Nanobody replacements against the cyanophage Pam3 plug protein gp18

Target, a cyanophage baseplate Pam3 plug gp18 domain-containing protein (possibly one domain of it): MQTIPLQAIPNQRFSVEIAGVDWIFTLKVANQTMFCDIERDGEVLITGIRLVANTPIIPYCYLKQGINLVFLTENDALPWYEEFTKTQSLVYWSNEDGSSANKGGD

Starting nanobody: QVQLVESGGGLVQTGDSLRLSCAASGRSISDFNMGWFRQAPGKERELVAAISQDGKMKYYADFAKGRFTISRDNAKNMLYLRMSSLKPEDTAVYYCAARDLETLDFPAEKIDYWGQGTQVTVSS

Here is the predicted structure of the unmutated complex.
């Protein structure tokens, strides 16, 4: 698993290049709830999905090649932007790294 | 223990390009996640771009996507930011930053080492 940087602000759009693949994330707040849109190499994968704790974001139908993403939180707290630089993080993993076991993180 | 010195800033016009450089000394940048922040007058310092320790992951803020490119040259101990299609809104002091952390978690308040900054001014 590797971490994608987040800012502690309610609405943000950013891109991450991972091994030559370009990802664009849009995080936004509506009605005290966070949502995201995800693009991969210019193709929209997901729009307006509600952020939830500790659950892979991308449905199986889009997992043919690439990575999946999860918001890691403490005690299954809902993702909330004020915690993005503190207790909550966005992480990804790739099926193409499926050689040996990965090791512990920090 | 690592010193960071930025260069390449200056006064340019809208639409111009600049390349910022950050020279590191004391330690190899291969030990660090590296990035660029900027601070415009009256605003908070904001992340522009970051690159992981191994170079496999690059982050760009929305305003930078498609216009700015971060890169590192560990052999020369250099970090770069190539900026193109510059706009007056890009006027700021640009800071080189390093964090000694395994993962690319790069909030300003947790940066271990800062450069002195280099001024970029984009006139209309």
């Amino acid at each position: 698993m590797q971490t994608i940087p987040l800012q502690a602000i309610p609405n943000q759009r950013f891109s991450v290049e991972i091994a030559g693949v370009d990802w664009i994330f849009t995080l936004k707040v509506a009605n005290q709830t966070m949502f995201c849109d995800i693009e991969r190499d210019g193709e929209v994968l997901i729009t307006g999905i509600r952020l939830v704790a500790n659950t892979p974001i991308i449905p199986y139908c889009y997992l043919k090649q690439g990575i999946n993403l999860v918001f890691l939180t403490e005690n299954d707290a809902l993702p909330w932007y004020e915690e993005f630089t503190k207790t909550q993080s966005l992480v990804y993993w790739s099926n193409e790294d499926g050689s040996s076991a990965n090791k512990g993180g920090d | 223990q690592v010193q960071l010195v930025e260069s390449g800033g200056g006064l340019v016009q809208t639409g111009d390009s600049l390349r910022l450089s950050c020279a590191a000394s004391g330690r190899s940048i291969s030990d660090f996640n590296m990035g660029w922040f900027r601070q415009a007058p009256g605003k908070e310092r904001e992340l522009v771009a970051a690159i992981s320790q191994d170079g496999k992951m690059k982050y760009y803020a929305d305003f930078a996507k498609g216009r700015f490119t971060i890169s590192r040259d560990n052999a020369k101990n250099m970090l770069y930011l190539r900026m193109s299609s510059l706009k007056p809104e890009d006027t700021a002091v640009y800071y080189c930053a390093a964090r000694d952390l395994e993962t690319l978690d790069f909030p300003a308040e947790k940066i271990d080492y800062w450069g002195q900054g280099t001024q970029v001014t984009v006139s209309s």

The site combines the target's N-terminal stretch, a strand running through Arg13 to Ile18, and a helix carrying Thr85. The nanobody's CDR2 and adjoining framework lie along the strand, with backbone hydrogen bonds to target Ser15, Glu17 and Ala19 and salt bridges to Arg13 and Asp22. CDR3 reaches target Thr3, Pro5 and Thr85. Numbering is sequential along each chain, with no antibody scheme applied.

All structures and outcomes here are computed predictions, and none comes from an experiment. Each design is built on the best so far, the incumbent, and compared with it. Replacements are always in the nanobody.

The first design is S28T/D54G. Neither Ser28 in CDR1 nor Asp54 in CDR2 has a steady contact with the target. Predicted binding is much weaker, and the model cannot place the nanobody with confidence. Contacts do not explain this. Glycine may loosen CDR2, but the two replacements cannot be separated.

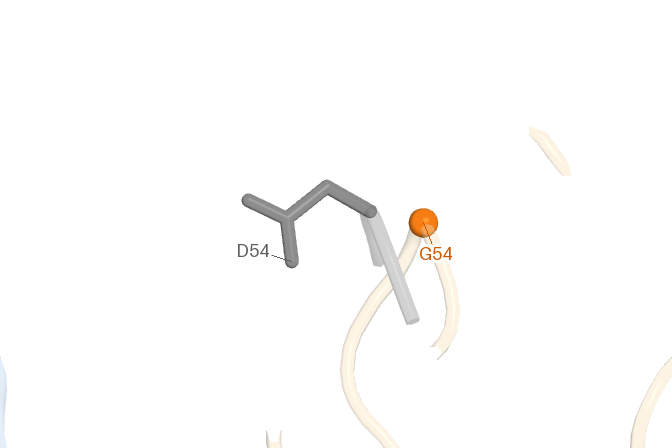
D54G laid onto the incumbent's pose, with the old side chain gray and the new orange; target residues, blue in these close-ups, are too distant to appear. Here and below, any dashes link polar atoms that lie close in one sampled model; the discussion ignores those that don't recur across predictions.

K58N/L104S changes CDR2's Lys58, which rests against target Glu17 and hydrogen-bonds to it backbone to backbone, and CDR3's Leu104, which lies on target Pro5. The result is a large predicted loss, with no reliable pose. Both new side chains are shorter and polar, so either might leave its patch poorly covered.

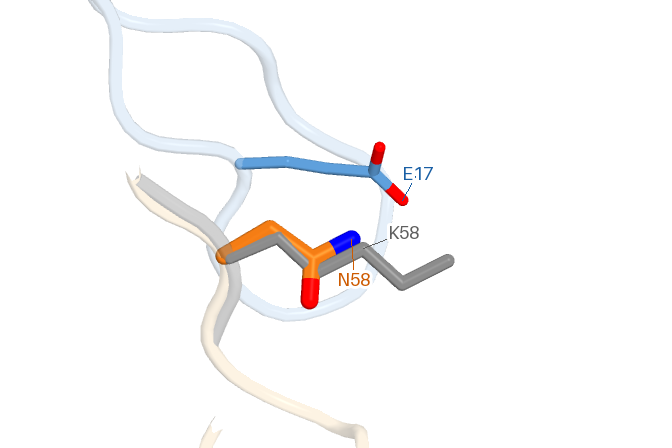
K58N laid onto the incumbent's pose, beside target Glu17.

M57W/L104Q alters Leu104 again, along with CDR2's Met57, which sits against target Ile4, Val16 and Tyr92. It ranks far worse, and no trustworthy complex emerges. Tryptophan may be too bulky for that hydrophobic patch, or glutamine too polar for target Pro5.

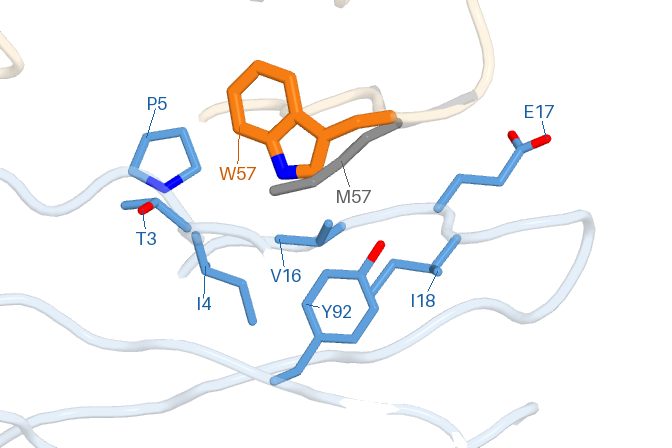
M57W laid onto the incumbent's pose, near target Ile4, Val16 and Tyr92.

K110I replaces a CDR3 lysine that hydrogen-bonds to the backbone of target Thr85. Predicted binding is far weaker and the pose becomes uncertain. Isoleucine's side chain cannot donate that bond, which may be the reason, though its branched shape could also disturb the loop.

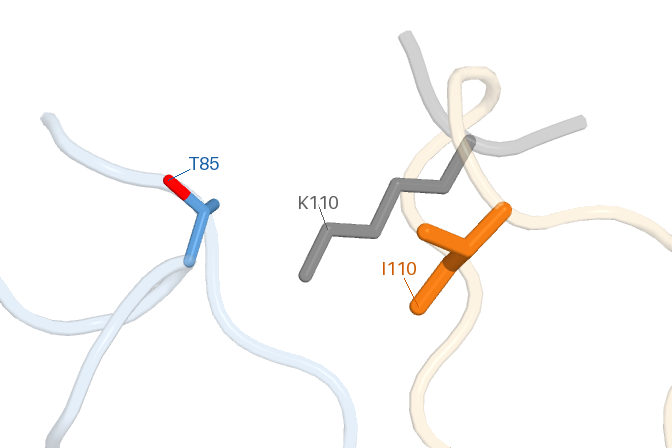
K110I, with target Thr85.

M57R changes only the methionine that touches target Ile4, Val16 and Tyr92. This brings a large predicted loss, and the model settles on no convincing arrangement. Arginine is long and flexible like methionine, but it probably pays heavily for bringing a charge among hydrophobic residues.

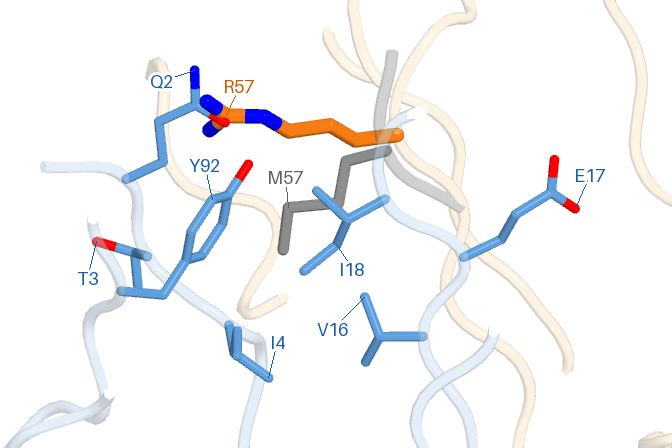
M57R laid onto the incumbent's pose, near target Ile4, Val16 and Tyr92.

K58R keeps the positive charge of the lysine lying against target Glu17. The design ranks much worse and lacks a dependable pose. Charge alone is evidently not enough. The broad guanidinium group may fit less well than lysine's slim tip.

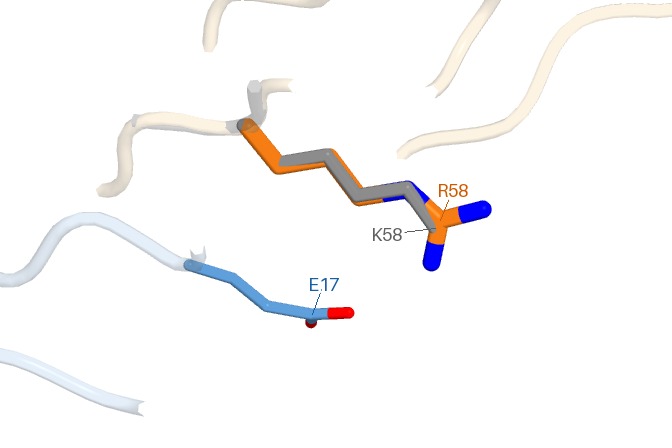
K58R laid onto the incumbent's pose, beside target Glu17.

K58L puts a hydrophobic residue in place of that same lysine beside target Glu17. Again predicted binding is much weaker, with no clear placement. Both leucine and arginine can in principle keep the backbone hydrogen bond, so the inference is that lysine's particular shape and charge matter together.

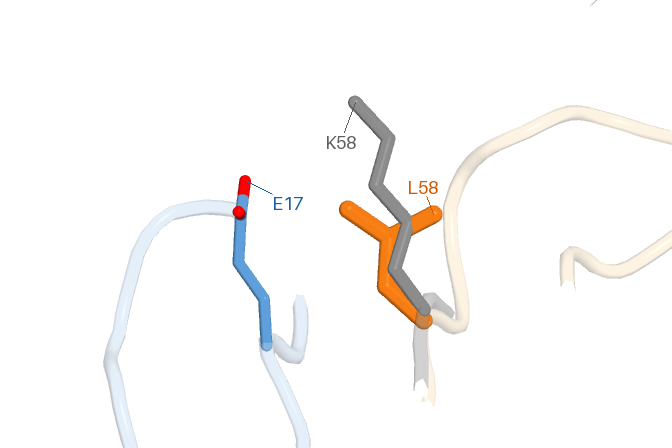
K58L laid onto the incumbent's pose, beside target Glu17.

L104M replaces the CDR3 leucine resting on target Pro5. It gives a predicted gain and becomes the incumbent. Met104 keeps Pro5 and also reaches target Gln2 and Thr3, while the nanobody's Met57 loses touch with target Ile4. A longer, unbranched hydrophobic chain probably follows the N-terminal stretch better than leucine does.

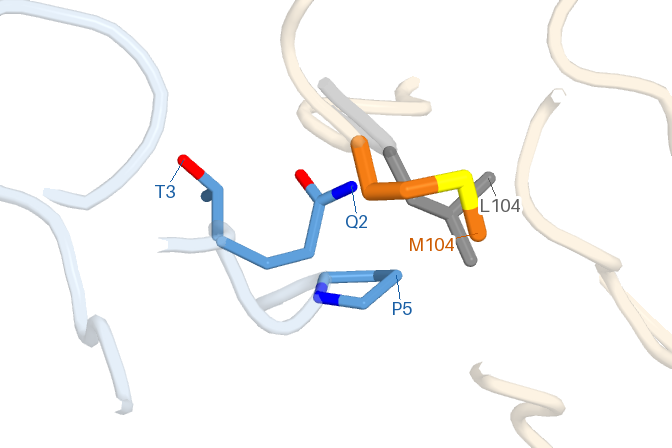
L104M, with target Gln2, Thr3 and Pro5.

S52Y enlarges a CDR2 serine that only grazes target Gln2. The design ranks far worse. Tyr52 does lie against Gln2 and hydrogen-bond to the backbone of target Thr3, and Met57 regains target Ile4, but Met104 comes off target Pro5. The ring may be crowding CDR3 out of position. New contacts in one place need not improve the whole interface.

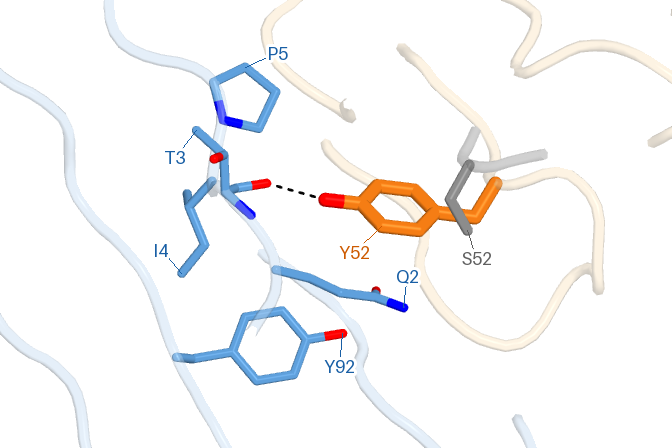
S52Y, with target Gln2, Thr3, Ile4, Pro5 and Tyr92.

M57L/K58P changes adjacent CDR2 residues: Met57, now against target Val16 and Tyr92, and Lys58, paired with target Glu17. A large predicted loss follows, and the pose is unresolved. Proline has no backbone NH and fits poorly within a strand, so it could break the pairing. Leucine's own effect is unknown.

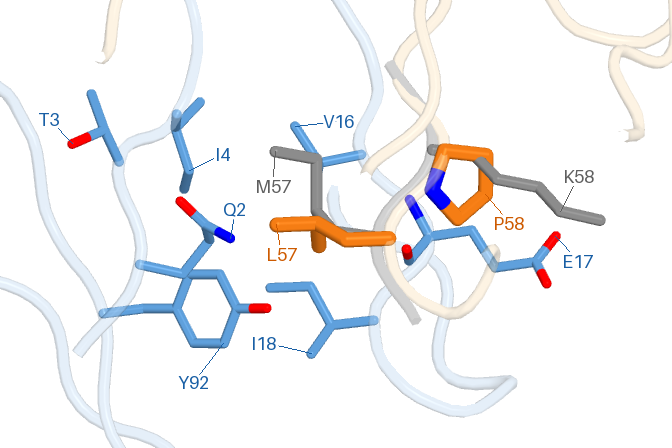
M57L/K58P laid onto the incumbent's pose, near target Val16, Glu17 and Tyr92.

Y59F removes the hydroxyl from a CDR2 tyrosine that lies against target Pro5 and Phe14. Predicted binding is about the same, and the incumbent stays. Phe59 keeps both contacts, which suggests that the ring does the work and the hydroxyl adds little.

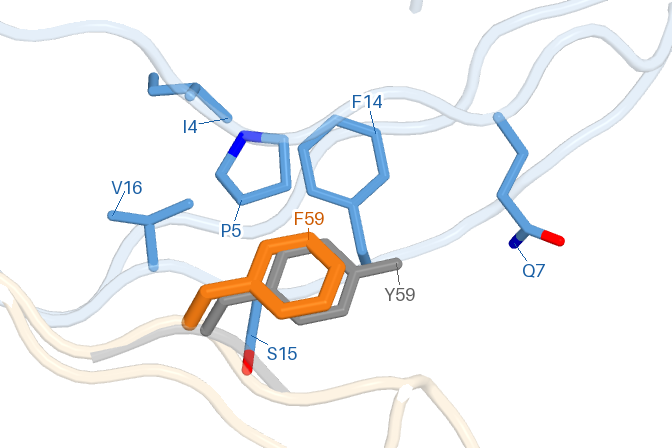
Y59F, with target Pro5, Phe14 and their neighbours.

T103D/P107F changes two CDR3 residues. Thr103 by now just brushes target Gln2 and Thr3, and Pro107 rests on target Thr85. Predicted binding is stronger, and both replacements are carried forward. Asp103 remains as marginal as the threonine, whereas Phe107 spreads across target Leu6, Gln7, Phe84 and Thr85. A ring spanning loop and helix is a plausible source of the gain, though this pair alone cannot establish that.

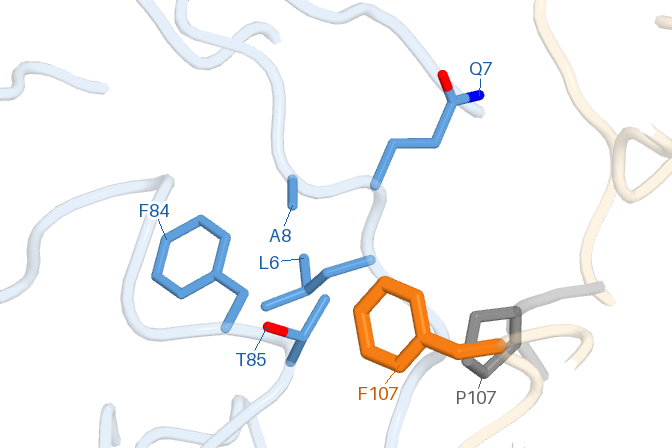
P107F, with target Leu6, Gln7, Ala8, Phe84 and Thr85.

E102D shortens a CDR3 glutamate that has no steady target contact. The ranking is essentially unchanged, so Glu102 stays. Asp102 finds no steady partner either, and framework Lys65 loses a contact with target Ile24 at no evident cost. Side-chain length seems to matter little here.

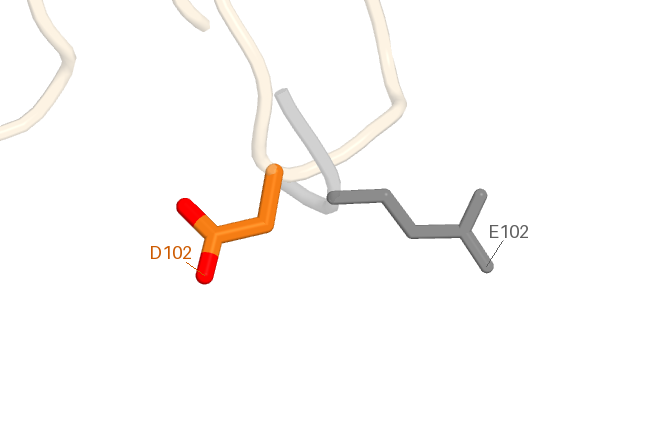
E102D, with no target residue near enough to draw.

Y59K exchanges the ring against target Pro5 and Phe14 for a charged chain. The predicted loss is large, and the model offers no credible pose. Since phenylalanine is tolerated here, the likely trouble is losing a flat hydrophobic surface, bringing in a charge, or both.

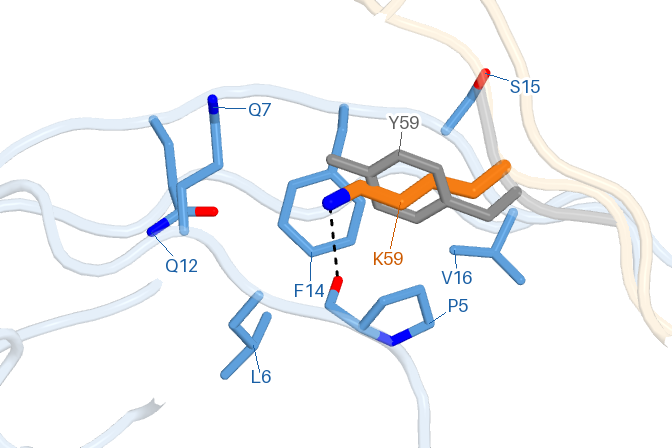
Y59K, with target Pro5, Phe14 and their neighbours.

F107T puts a small polar residue where the phenylalanine covers target Leu6, Gln7, Phe84 and Thr85. It ranks far worse. Thr107 reaches only Thr85, as proline did, and the nanobody shifts on the target. This single change supports the idea that the large ring helps hold CDR3 in place.

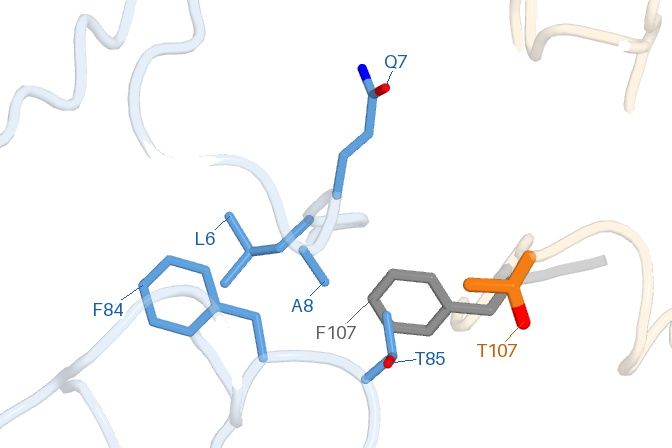
F107T, with target Leu6, Gln7, Ala8, Phe84 and Thr85.

K56S/K110Y replaces CDR2's Lys56, whose backbone bonds to that of target Ala19, and CDR3's Lys110, which bonds to the backbone of target Thr85. Predicted binding is weaker, and neither replacement is kept. Both bonds survive and Ser56 adds one to target Gln2, yet Met104 leaves target Pro5. That same contact is lost with S52Y, so it may matter, but neither replacement can be singled out as the cause.

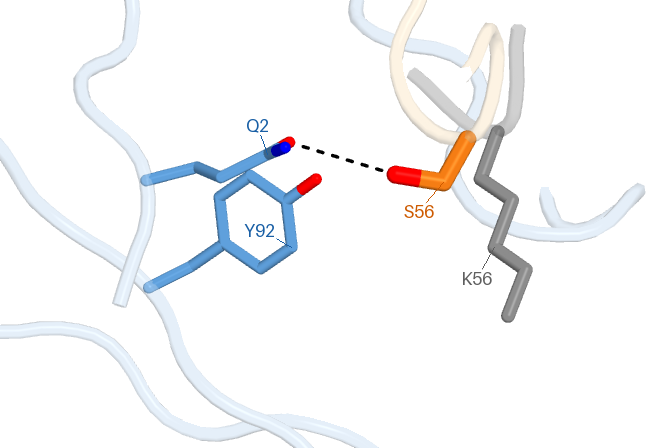
K56S, with target Gln2 and Tyr92.

D105L replaces a CDR3 aspartate that makes only glancing contact with target Thr3. The design ranks better and takes over as incumbent. Leu105 settles against Thr3, the nanobody's Asp103 now does too, and Met104 gains a backbone hydrogen bond to it, while Lys65 loses target Ile24. Trading a charge for a hydrophobic side chain probably lets the loop sit closer to the target.

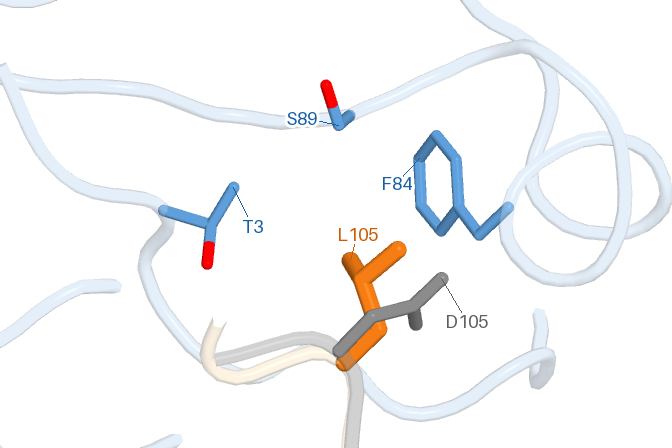
D105L, with target Thr3, Phe84 and Ser89.

That design is the best overall. It carries T103D/L104M/D105L/P107F, all in CDR3, and ranks far better than the start, with a confidently modelled interface.

Final nanobody: QVQLVESGGGLVQTGDSLRLSCAASGRSISDFNMGWFRQAPGKERELVAAISQDGKMKYYADFAKGRFTISRDNAKNMLYLRMSSLKPEDTAVYYCAARDLEDMLFFAEKIDYWGQGTQVTVSS

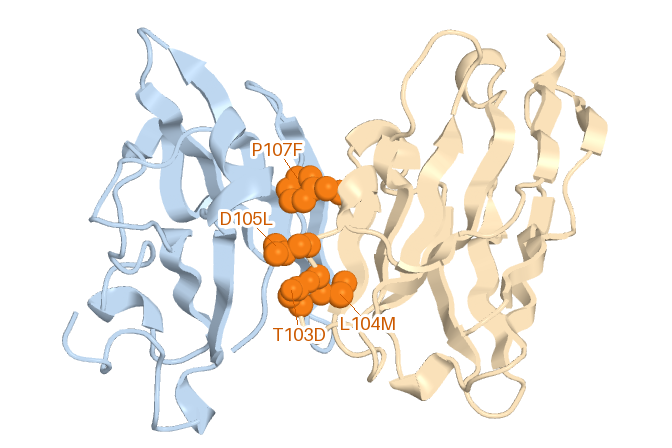
The final complex, with the target pale blue, the nanobody pale orange and the side chains that differ from the start as orange spheres.

Against this target, the predictions favor preserving the pairing along the strand. The backbones of nanobody Lys56, Lys58, Tyr60 and Asp62 bond to those of target Ala19, Glu17, Ser15 and Arg13, while Asp62 and Lys65 form salt bridges with target Arg13 and Asp22. Within that stretch they favor methionine at 57 against target Pro5, Val16 and Tyr92, lysine itself at 58, and an aromatic ring at 59 against target Pro5 and Phe14.

In CDR3 they favor hydrophobic coverage: methionine at 104 along target Gln2, Thr3 and Pro5, leucine at 105 on Thr3, and phenylalanine at 107 between Leu6 and Phe84. Asp103 is carried along without separate evidence of benefit, and position 102 accepts either acidic residue. Lys110 is best left in place, since isoleucine there brings a large predicted loss, although its bond to target Thr85 is not among the final contacts.

The predictions disfavor a positive charge at 57 or 59, even a conservative replacement at 58, a bulky ring at 52, and a small side chain at 107. They also caution against gaining a polar contact at the price of pulling Met104 off target Pro5.